Student: The target is a transcription regulator, an AsnC/Lrp ligand binding domain-containing protein from unclassified Thermoplasmata, and the sequence shown may be only one domain of it. The binder is a nanobody. Both chains are numbered straight through from their first residue.
Target sequence: MVFAYVLISTKNSYEHEVAGKLSRLDEVVDVEPLLVEETALADPFFEDYALIVKIKADNSKILKKIVDDKIHTIYGVEKTKVASRPKF
Starting nanobody: QVQLVESGGRLVQTGGSLRLSCAASGDTFSIDIMGWFRQAPGKEREFVAAIRLSTGRLYYADSVAGRFTISRDNAKNTVALQMNSLKPEDTAIYYCAADVTSSGGISEEYWGQGTQVTVSS

In silico complex, binder last:
């Protein structure tokens, strides 16, 4: 069992719709707006992301399939990034 | 898919200058942002500078603005960090980072191994 945070960028005005669809996935533990503290790292690597999602998977291979096949395919999602920094 | 190798870290005196280099290899056409972070002992890793390759836009942390310059060598998939007016508080391991975004919008961050910069008084 592994956990990961995924950063999500959305089409304009799609944040709530995307968050709602994400929360219905069994693999999704939590969905939140991206907080100022995360963007207060104030770097361009987090620019344009609106949501942060905690997901669970049996292993990292399955985690990647969840992101690619279930999350990224949600209408209104533009970019996804699996957070790899120590703080997450 | 992307490998990053930093070079150029060494010991320098306060007020000195140093140039770091980061070479990217692999699927470099998908790199959206390249830049530098640093981590001093006992502190969290902090942003230093970056360039968004699609626009050429430059980003600097307030602590280095006016002293550090990031630049790109398009022919070599290399970014450089020119560090001038160095201070002891610039002492850290400097990491190169890249944000790789596929045409479908899937992004990944890649990190180099780090290069040590030590600024002596």
């Amino acid at each position: 069992m592994v956990f990961a945070y995924v950063l999500i960028s959305t089409k304009n005005s799609y944040e709530h719709e995307v968050a709602g669809k994400l929360s219905r996935l069994d693999e999704v533990v939590d969905v939140e707006p991206l907080l100022v503290e995360e963007t207060a790292l104030a770097d361009p690597f987090f620019e344009d992301y609106a949501l942060i999602v905690k997901i669970k998977a049996d292993n990292s291979k399955i985690l990647k399939k969840i992101v690619d096949d279930k999350i990224h395919t949600i209408y209104g999602v533009e970019k996804t990034k699996v957070a790899s920094r120590p703080k997450f | 898919q992307v490998q990053l190798v930093e070079s150029g870290g060494r010991l320098v005196q306060t007020g000195g200058s140093l140039r770091l280099s980061c070479a990217a290899s692999g699927d470099t056409f998908s790199i959206d942002i390249m830049g530098w972070f640093r981590q001093a002992p006992g502190k969290e890793r902090e942003f230093v500078a970056a360039i968004r390759l699609s626009t050429g836009r430059l980003y600097y942390a307030d602590s280095v603005a006016g002293r550090f310059t990031i630049s790109r060598d398009n022919a070599k998939n290399t970014v450089a960090l020119q560090m001038n007016s160095l201070k002891p508080e610039d002492t850290a391991i400097y990491y190169c980072a890249a944000d790789v975004t596929s045409s479908g919008g899937i992004s990944e961050e890649y990190w180099g191994q780090g290069t040590q910069v030590t600024v002596s008084s």
How does this design sit on the target?

Tutor: Keep in mind that every structure and binding effect here is computed; plausible as they are, none has been measured. In the model, the nanobody covers a patch with a greasy centre and charged edges. The centre is the target's P44 and F45, on a helix. I33 in CDR1 rests against both, A97 and D99 in CDR3 lie against F45, and the framework residues F37 and F47 close in around D43 and its neighbours. On one side, R52 and R57 in CDR2 form salt bridges with the target's acidic E47, and Y59 hydrogen-bonds to it. On the other, D99 and E109 in CDR3 pair with K81, and E109 also reaches R85. The tip of CDR3 runs along a target strand, where G105 and S107 make backbone-to-backbone hydrogen bonds with T80. Close by, G104 and I106 meet H72.

Student: The first mutant has three substitutions: F to D at position 29 in CDR1, T to D at position 55 in CDR2, and G to R at position 104 in CDR3. What happens?

Tutor: Predicted binding is unchanged, so the starting design remains the baseline. Positions 29 and 55 have no lasting contact with the target before or after, which probably explains why new charges there matter little. At 104, the glycine's backbone hydrogen bond to H72 gives way to an arginine that only grazes D68, H72 and E78.

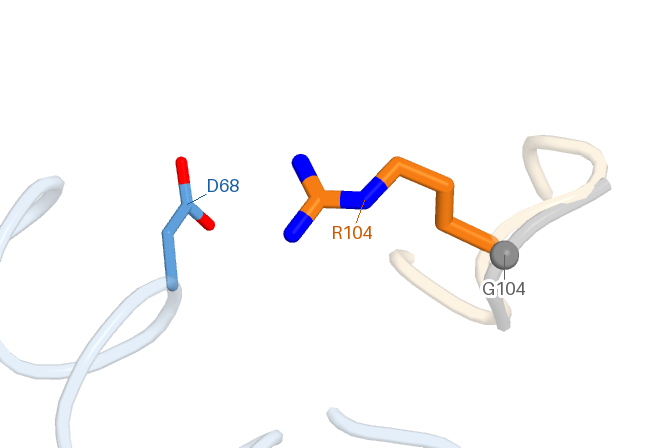
Close-up of G104R, with the old side chain in gray, the new one in orange and the target's D68 in blue. In every panel, a dashed line is a polar contact in that particular model; the text counts only contacts that most of the models share.

Student: Next come three CDR3 substitutions in the starting design: D to E at position 99, S to D at position 102, and I to Y at position 106. How does that mutant do?

Tutor: Predicted affinity rises, and all three substitutions carry forward into a new baseline. D99 touched F45 and paired with K81. E99 keeps both contacts and adds a salt bridge with K79 and a hydrogen bond to Y49, despite sitting near the like-charged D48. I106 only rested against H72, whereas Y106 also lies against D68 and hydrogen-bonds to it. D102 has no steady contact. A likely reason for the gain is the added polar and charged contacts, but the three changes can't be separated here.

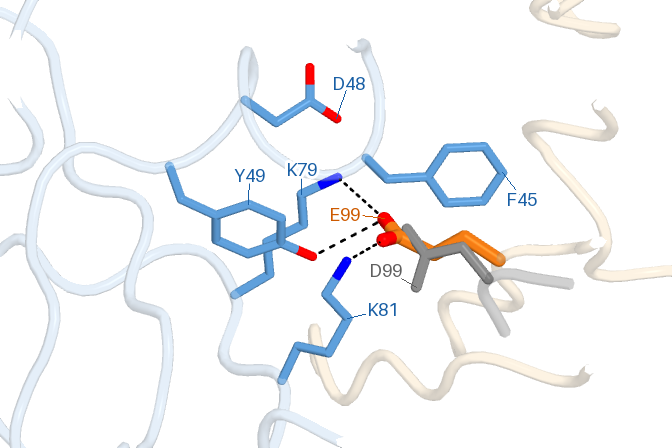
Close-up of D99E, with the target's F45, D48, Y49, K79 and K81.

Student: Now I to L at position 33, R to T at position 57, and E back to D at position 99. Does the baseline tolerate those?

Tutor: No, predicted binding is reduced, and the baseline stands. L33 covers P44 and F45 just as I33 did. T57 loses a light touch on E47. D99 keeps F45 and K81 but gives up Y49 and K79. The shorter acid's smaller reach may be part of the cause, though it is not isolated from the other two changes.

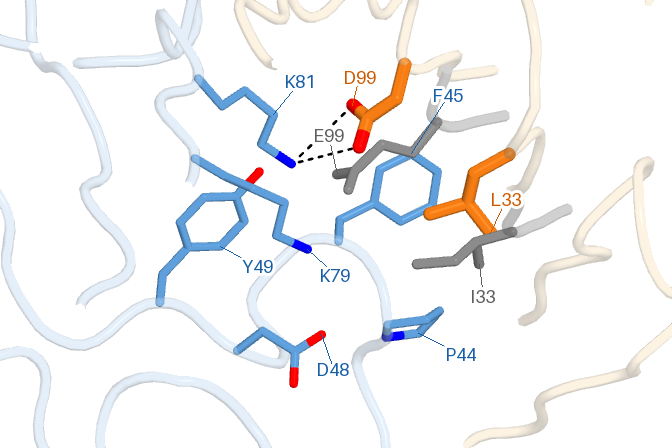
Close-up of E99D and I33L, with the target's P44, F45, D48, Y49, K79 and K81.

Student: What about Y to G at position 106 together with S to F at position 107?

Tutor: The modelled interaction gets much weaker, so neither substitution is kept. The prediction no longer settles on one way of docking, which leaves no new contacts to read. We can only say what was at stake: Y106 held D68 and H72, while S107 hydrogen-bonded to Y49, paired with T80 through its backbone and lay against K81. Glycine has no side chain to replace the tyrosine's contacts, which may contribute, but the blame can't be divided.

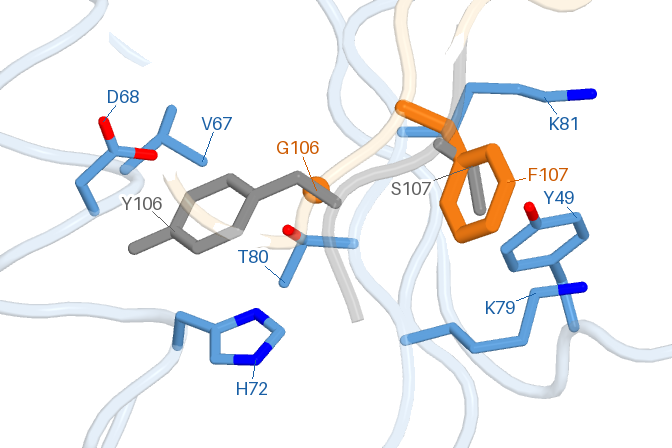
Close-up of S107F and Y106G, with the target's Y49, V67, D68, H72, K79, T80 and K81.

Student: Here is a single substitution in CDR2: R to L at position 52. Is the charge needed?

Tutor: It seems to be, because predicted affinity falls sharply and the baseline keeps its arginine. In the baseline, R52 forms a salt bridge with D48, although K79, another positive charge, is close by. Leucine is uncharged and can't replace that salt bridge, which is the likely reason. The mutant has no settled docking of its own, so its contacts can't be compared.

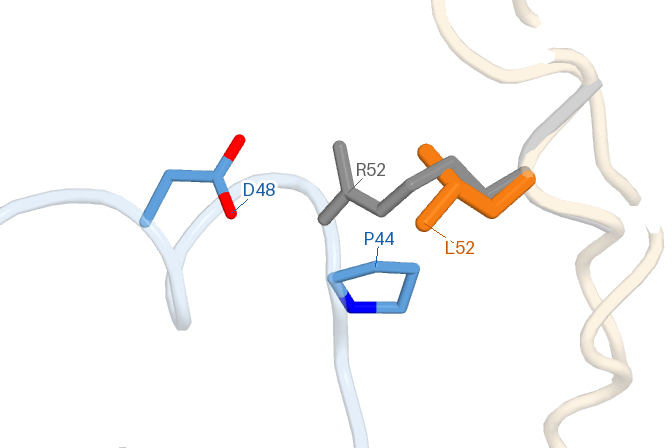
Close-up of R52L, with the mutant laid onto the earlier design's pose and the target's P44 and D48 shown.

Student: Position 97, at the start of CDR3, faces F45. What if its A becomes F?

Tutor: That is predicted to impair binding severely, and A97 stays. F97 still touches F45, but I33 and E99 both lose their own contact with F45, and E109 loses its salt bridge with R85. D32 also ends up near the like-charged D48. The bulky ring probably crowds its neighbours off a surface they had been sharing.

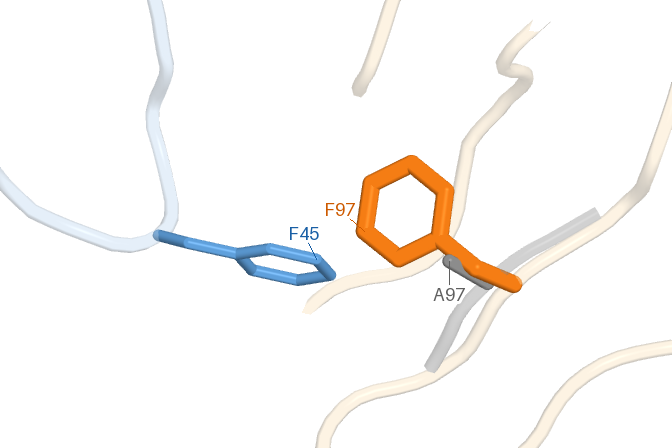
Close-up of A97F, with the target's F45.

Student: Further along the same loop, T becomes Q at position 101. What does that do?

Tutor: It leaves the baseline in place, as the modelled interaction gets weaker. Q101 lies against K79 just as T101 did. The visible losses are elsewhere: E44 no longer touches K87, and E109 drops its salt bridge with R85. Losing that charge pair may matter, but the contacts don't show why a change at 101 would cause it.

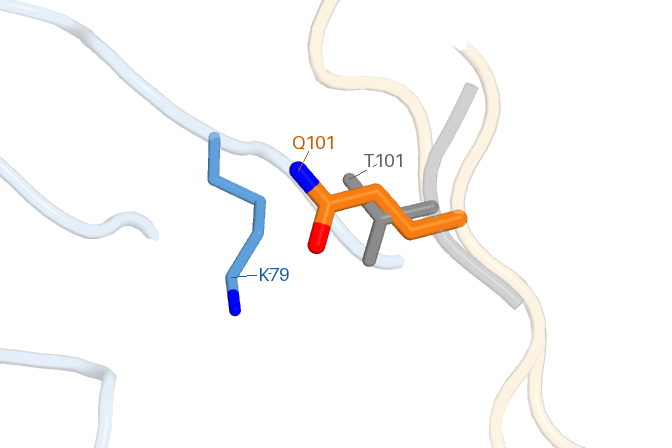
Close-up of T101Q, with the target's K79.

Student: The next mutant changes two neighbours in CDR3, S to P at position 103 and G to R at position 104. What is the result?

Tutor: Predicted binding is improved, and P103 and R104 both join the baseline. The contacts hardly account for it. Position 103 touches nothing steadily before or after, and R104 brushes H72 and E78 as lightly as the glycine did. The one gain is F37 resting against D43. The same arginine made no overall difference in the first mutant, but its companions and background were different there, so the credit stays shared.

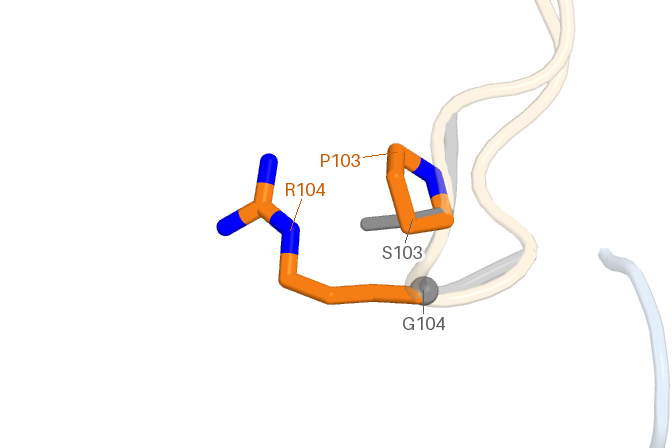
Close-up of G104R and S103P, with no target residue close enough to be drawn.

Student: Now G to R at position 35 in CDR1, with Y to I at position 106. How does this one fare?

Tutor: Badly: predicted affinity falls by a large margin, and neither change is kept. R35 gains a salt bridge with D43 but sits near K81, which is also positive. I106 still touches H72 but loses D68 entirely, since its side chain can't hydrogen-bond. Around them, F37 lets go of D43 and F45, and A97 lets go of F45. A large charged side chain in place of glycine may disturb that centre, though the pairing leaves this unproven.

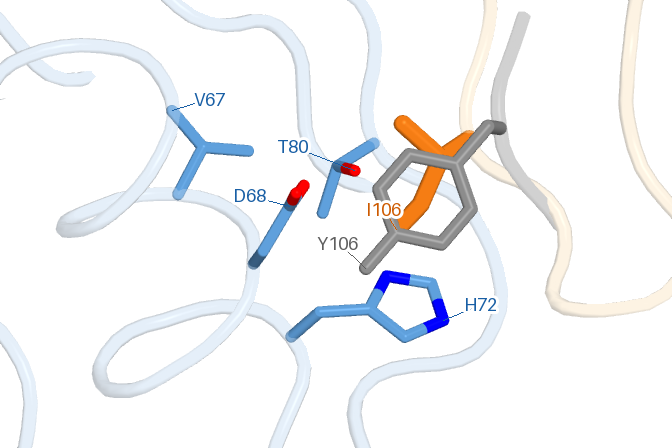
Close-up of Y106I, with the target's V67, D68, H72 and T80.

Student: What if position 35 goes from G to S instead, and position 107 from S to R?

Tutor: This mutant also falls far below the baseline in predicted binding, and the baseline doesn't change. No dependable docking emerges, so the new contacts are unreadable. Before the change, G35 just brushed F45, while S107 held Y49, T80 and K81. Arginine would bring a positive charge towards K81, a plausible source of repulsion, but the serine at 35 could also be involved.

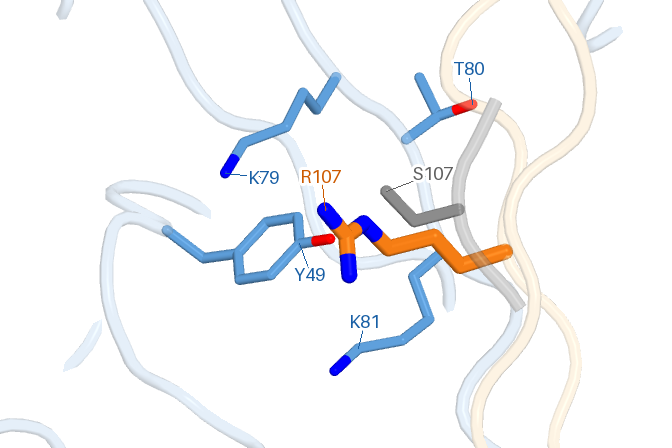
Close-up of S107R, with the target's Y49, K79, T80 and K81.

Student: G105 lies right on the target strand. Can it go from G to E?

Tutor: Not without a cost, since predicted binding is reduced and G105 remains. E105 keeps the backbone pairing with T80 and gains contact with E78 and K79. It loses the backbone hydrogen bond to H72, and E99 loses its contact with Y49. Probably there is little room here for a side chain.

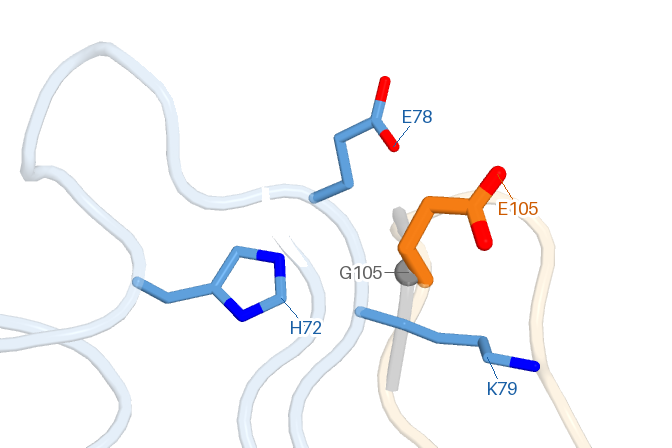
Close-up of G105E, with the target's H72, E78 and K79.

Student: Suppose position 105 goes from G to Y, and position 35 from G to V. Is that any different?

Tutor: The modelled interaction gets weaker here too, so both glycines stay. Y105 rests against K79 and keeps T80 but, like the glutamate, loses the H72 hydrogen bond. V35 makes firmer contact with F45. Meanwhile, E109 and W111 both lose R85. Bulk at 105 is again a reasonable suspect, with V35 as a possible accomplice.

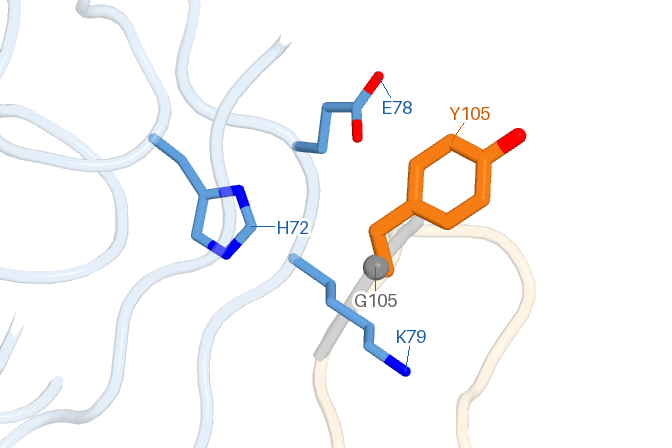
Close-up of G105Y, with the target's H72, E78 and K79.

Student: Three charged positions change next: R to F at position 52, R to K at position 104, and E to R at position 109. What follows?

Tutor: A large drop in predicted affinity, and the baseline is kept. R52 had salt bridges with E47 and D48, while F52 merely lies against E47. E109 paired with K81 and R85; R109 pairs with D43 instead and sits close to the like-charged K81. K104 gains a backbone hydrogen bond to H72. Lost and reversed charges are the likely problem, though no single substitution can be blamed.

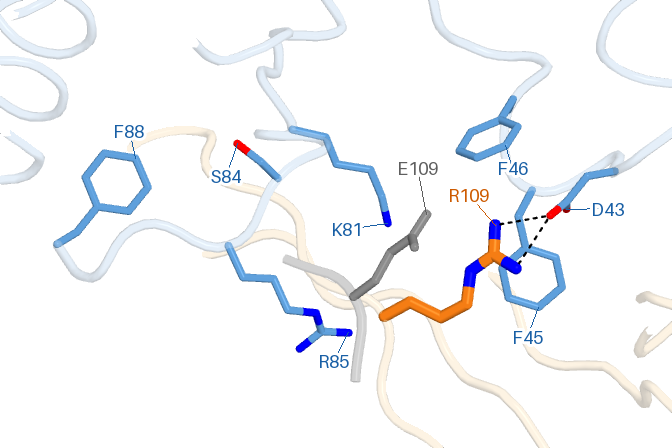
Close-up of E109R, with the target's D43, F45, F46, K81, S84, R85 and F88.

Student: Back in CDR1, M becomes V at position 34, on its own. Does that matter?

Tutor: It does: it is predicted to improve binding, and V34 enters the baseline. The contacts offer little explanation. M34 had no steady contact with the target, and V34 only skims F45. Because the substitution is alone, the gain belongs to it, even if its cause is unclear.

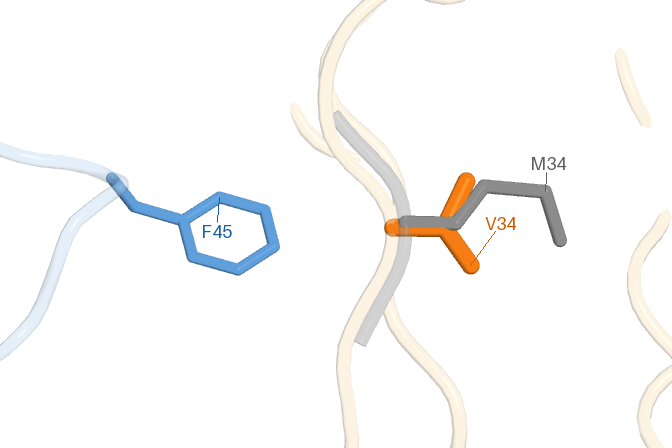
Close-up of M34V, with the target's F45.

Student: Next, F to D at position 29, D to N at position 32, and R to K at position 57. How does this mutant compare?

Tutor: It comes out level, with predicted binding unchanged, so none of the three is adopted. K57 keeps the salt bridge with E47, as expected when one positive side chain replaces another. N32 lightly touches K79, D29 touches nothing steadily, and R52 adds a hydrogen bond from its side chain to the backbone of P44.

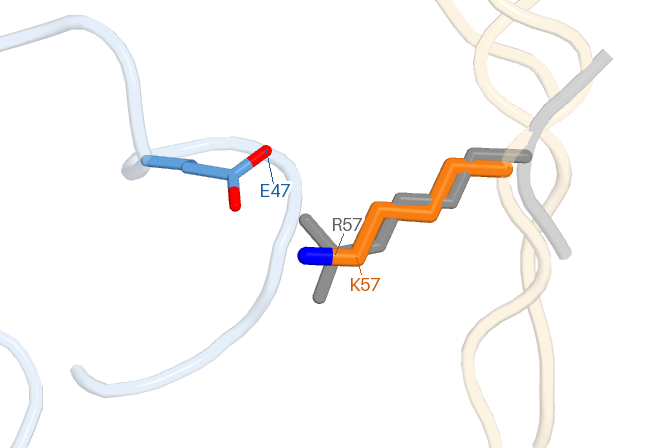
Close-up of R57K, with the target's E47.

Student: What about Y to I at position 59 in CDR2, together with S to E at position 107?

Tutor: Predicted affinity falls steeply, and the baseline holds. Once more the model finds no docking it can trust. Y59 had rested against P44 and E47 and hydrogen-bonded to E47. Isoleucine can't make that hydrogen bond, which may be part of the loss, but S107 gave up its place at the same time.

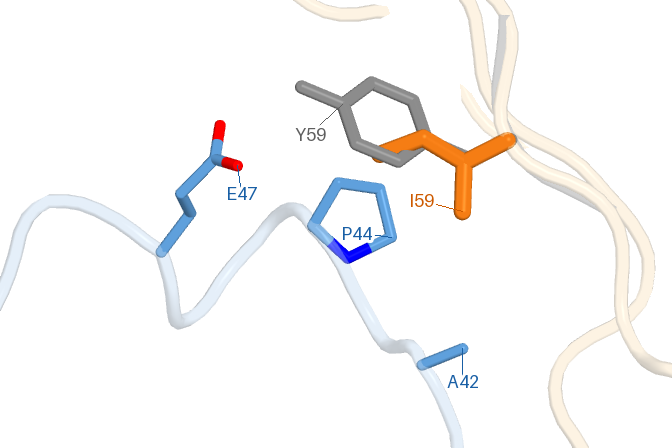
Close-up of Y59I, with the mutant laid onto the earlier design's pose and the target's A42, P44 and E47 shown.

Student: And S to R at position 30 in CDR1, by itself?

Tutor: It makes no difference to predicted binding, and the baseline keeps S30. Neither residue has a steady contact with the target, so the new charge probably has nothing to act on.

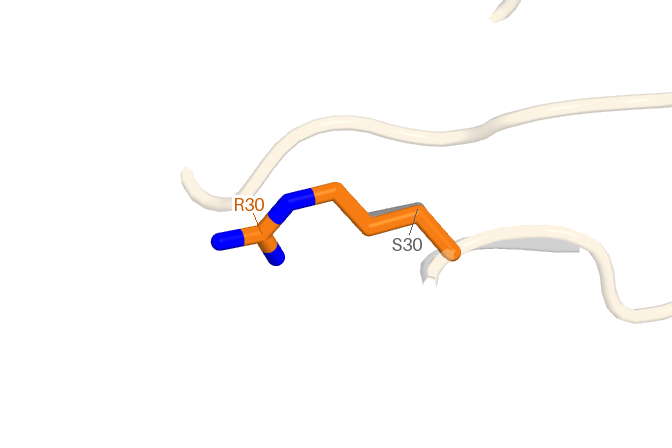
Close-up of S30R, with no target residue close enough to be drawn.

Student: Then there is G to N at position 35 with Y to F at position 59. Phenylalanine keeps the ring, so what happens?

Tutor: The modelled interaction still gets far weaker, and both substitutions are dropped. Phenylalanine lacks the hydroxyl, so it can't replace the hydrogen bond to E47, a plausible part of the cause. N35 is the other suspect, and with no settled docking the two can't be told apart.

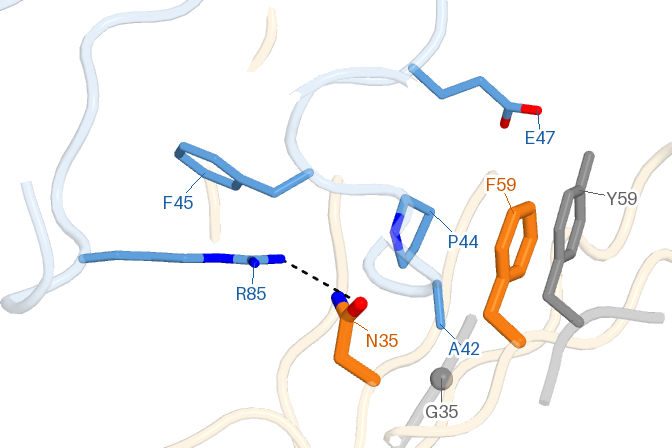
Close-up of Y59F and G35N, with the target's A42, P44, F45, E47 and R85.

Student: So which design is the best overall?

Tutor: The baseline that gained V34. It differs from the start by M to V at position 34, D to E at 99, S to D at 102, S to P at 103, G to R at 104 and I to Y at 106, and its predicted binding is much improved over the start.
Best design: QVQLVESGGRLVQTGGSLRLSCAASGDTFSIDIVGWFRQAPGKEREFVAAIRLSTGRLYYADSVAGRFTISRDNAKNTVALQMNSLKPEDTAIYYCAAEVTDPRGYSEEYWGQGTQVTVSS

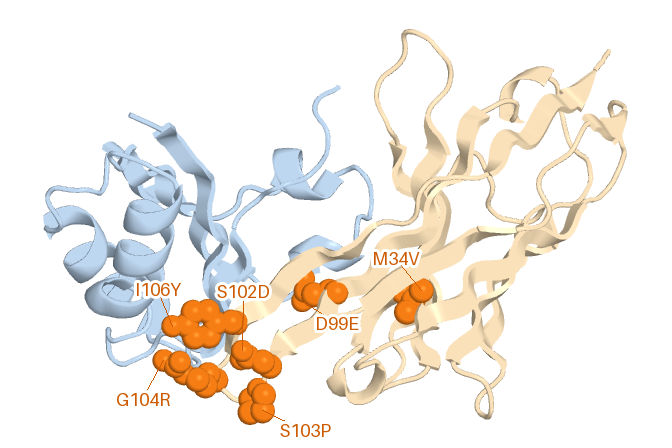
The whole final complex, with the target in pale blue, the binder in pale orange and the side chains that differ from the start as orange spheres.

Student: What does this target want from a binder, then?

Tutor: The predictions favor a compact greasy centre ringed by matched charges. Over P44 and F45, keep I33 and a small residue at 97, where phenylalanine alone did great harm. V34 helped by itself. G35 is best left alone: arginine, serine, valine and asparagine all appeared in weaker mutants, though never singly.

Facing the acidic E47 and D48, position 52 needs a positive side chain, the clearest charge lesson because leucine failed there alone. Position 57 accepts arginine or lysine. Keep tyrosine at 59, for its ring and its hydrogen bond to E47, with some doubt because its replacements always had company.

Facing the basic K79, K81 and R85, the predictions favor glutamate at 99 and 109, and reversing the charge at 109 looks risky. Tyrosine suits 106, where it meets D68 and H72. Keep T101, G105 and S107 along the strand: glutamine at 101 and glutamate at 105 each cost predicted affinity alone, while every change at 107 came with a partner and a large loss. Positions 29 and 30 look tolerant, but touch too little to offer much. Above all, avoid bulk at 97 and 105, and avoid losing the positive charge at 52.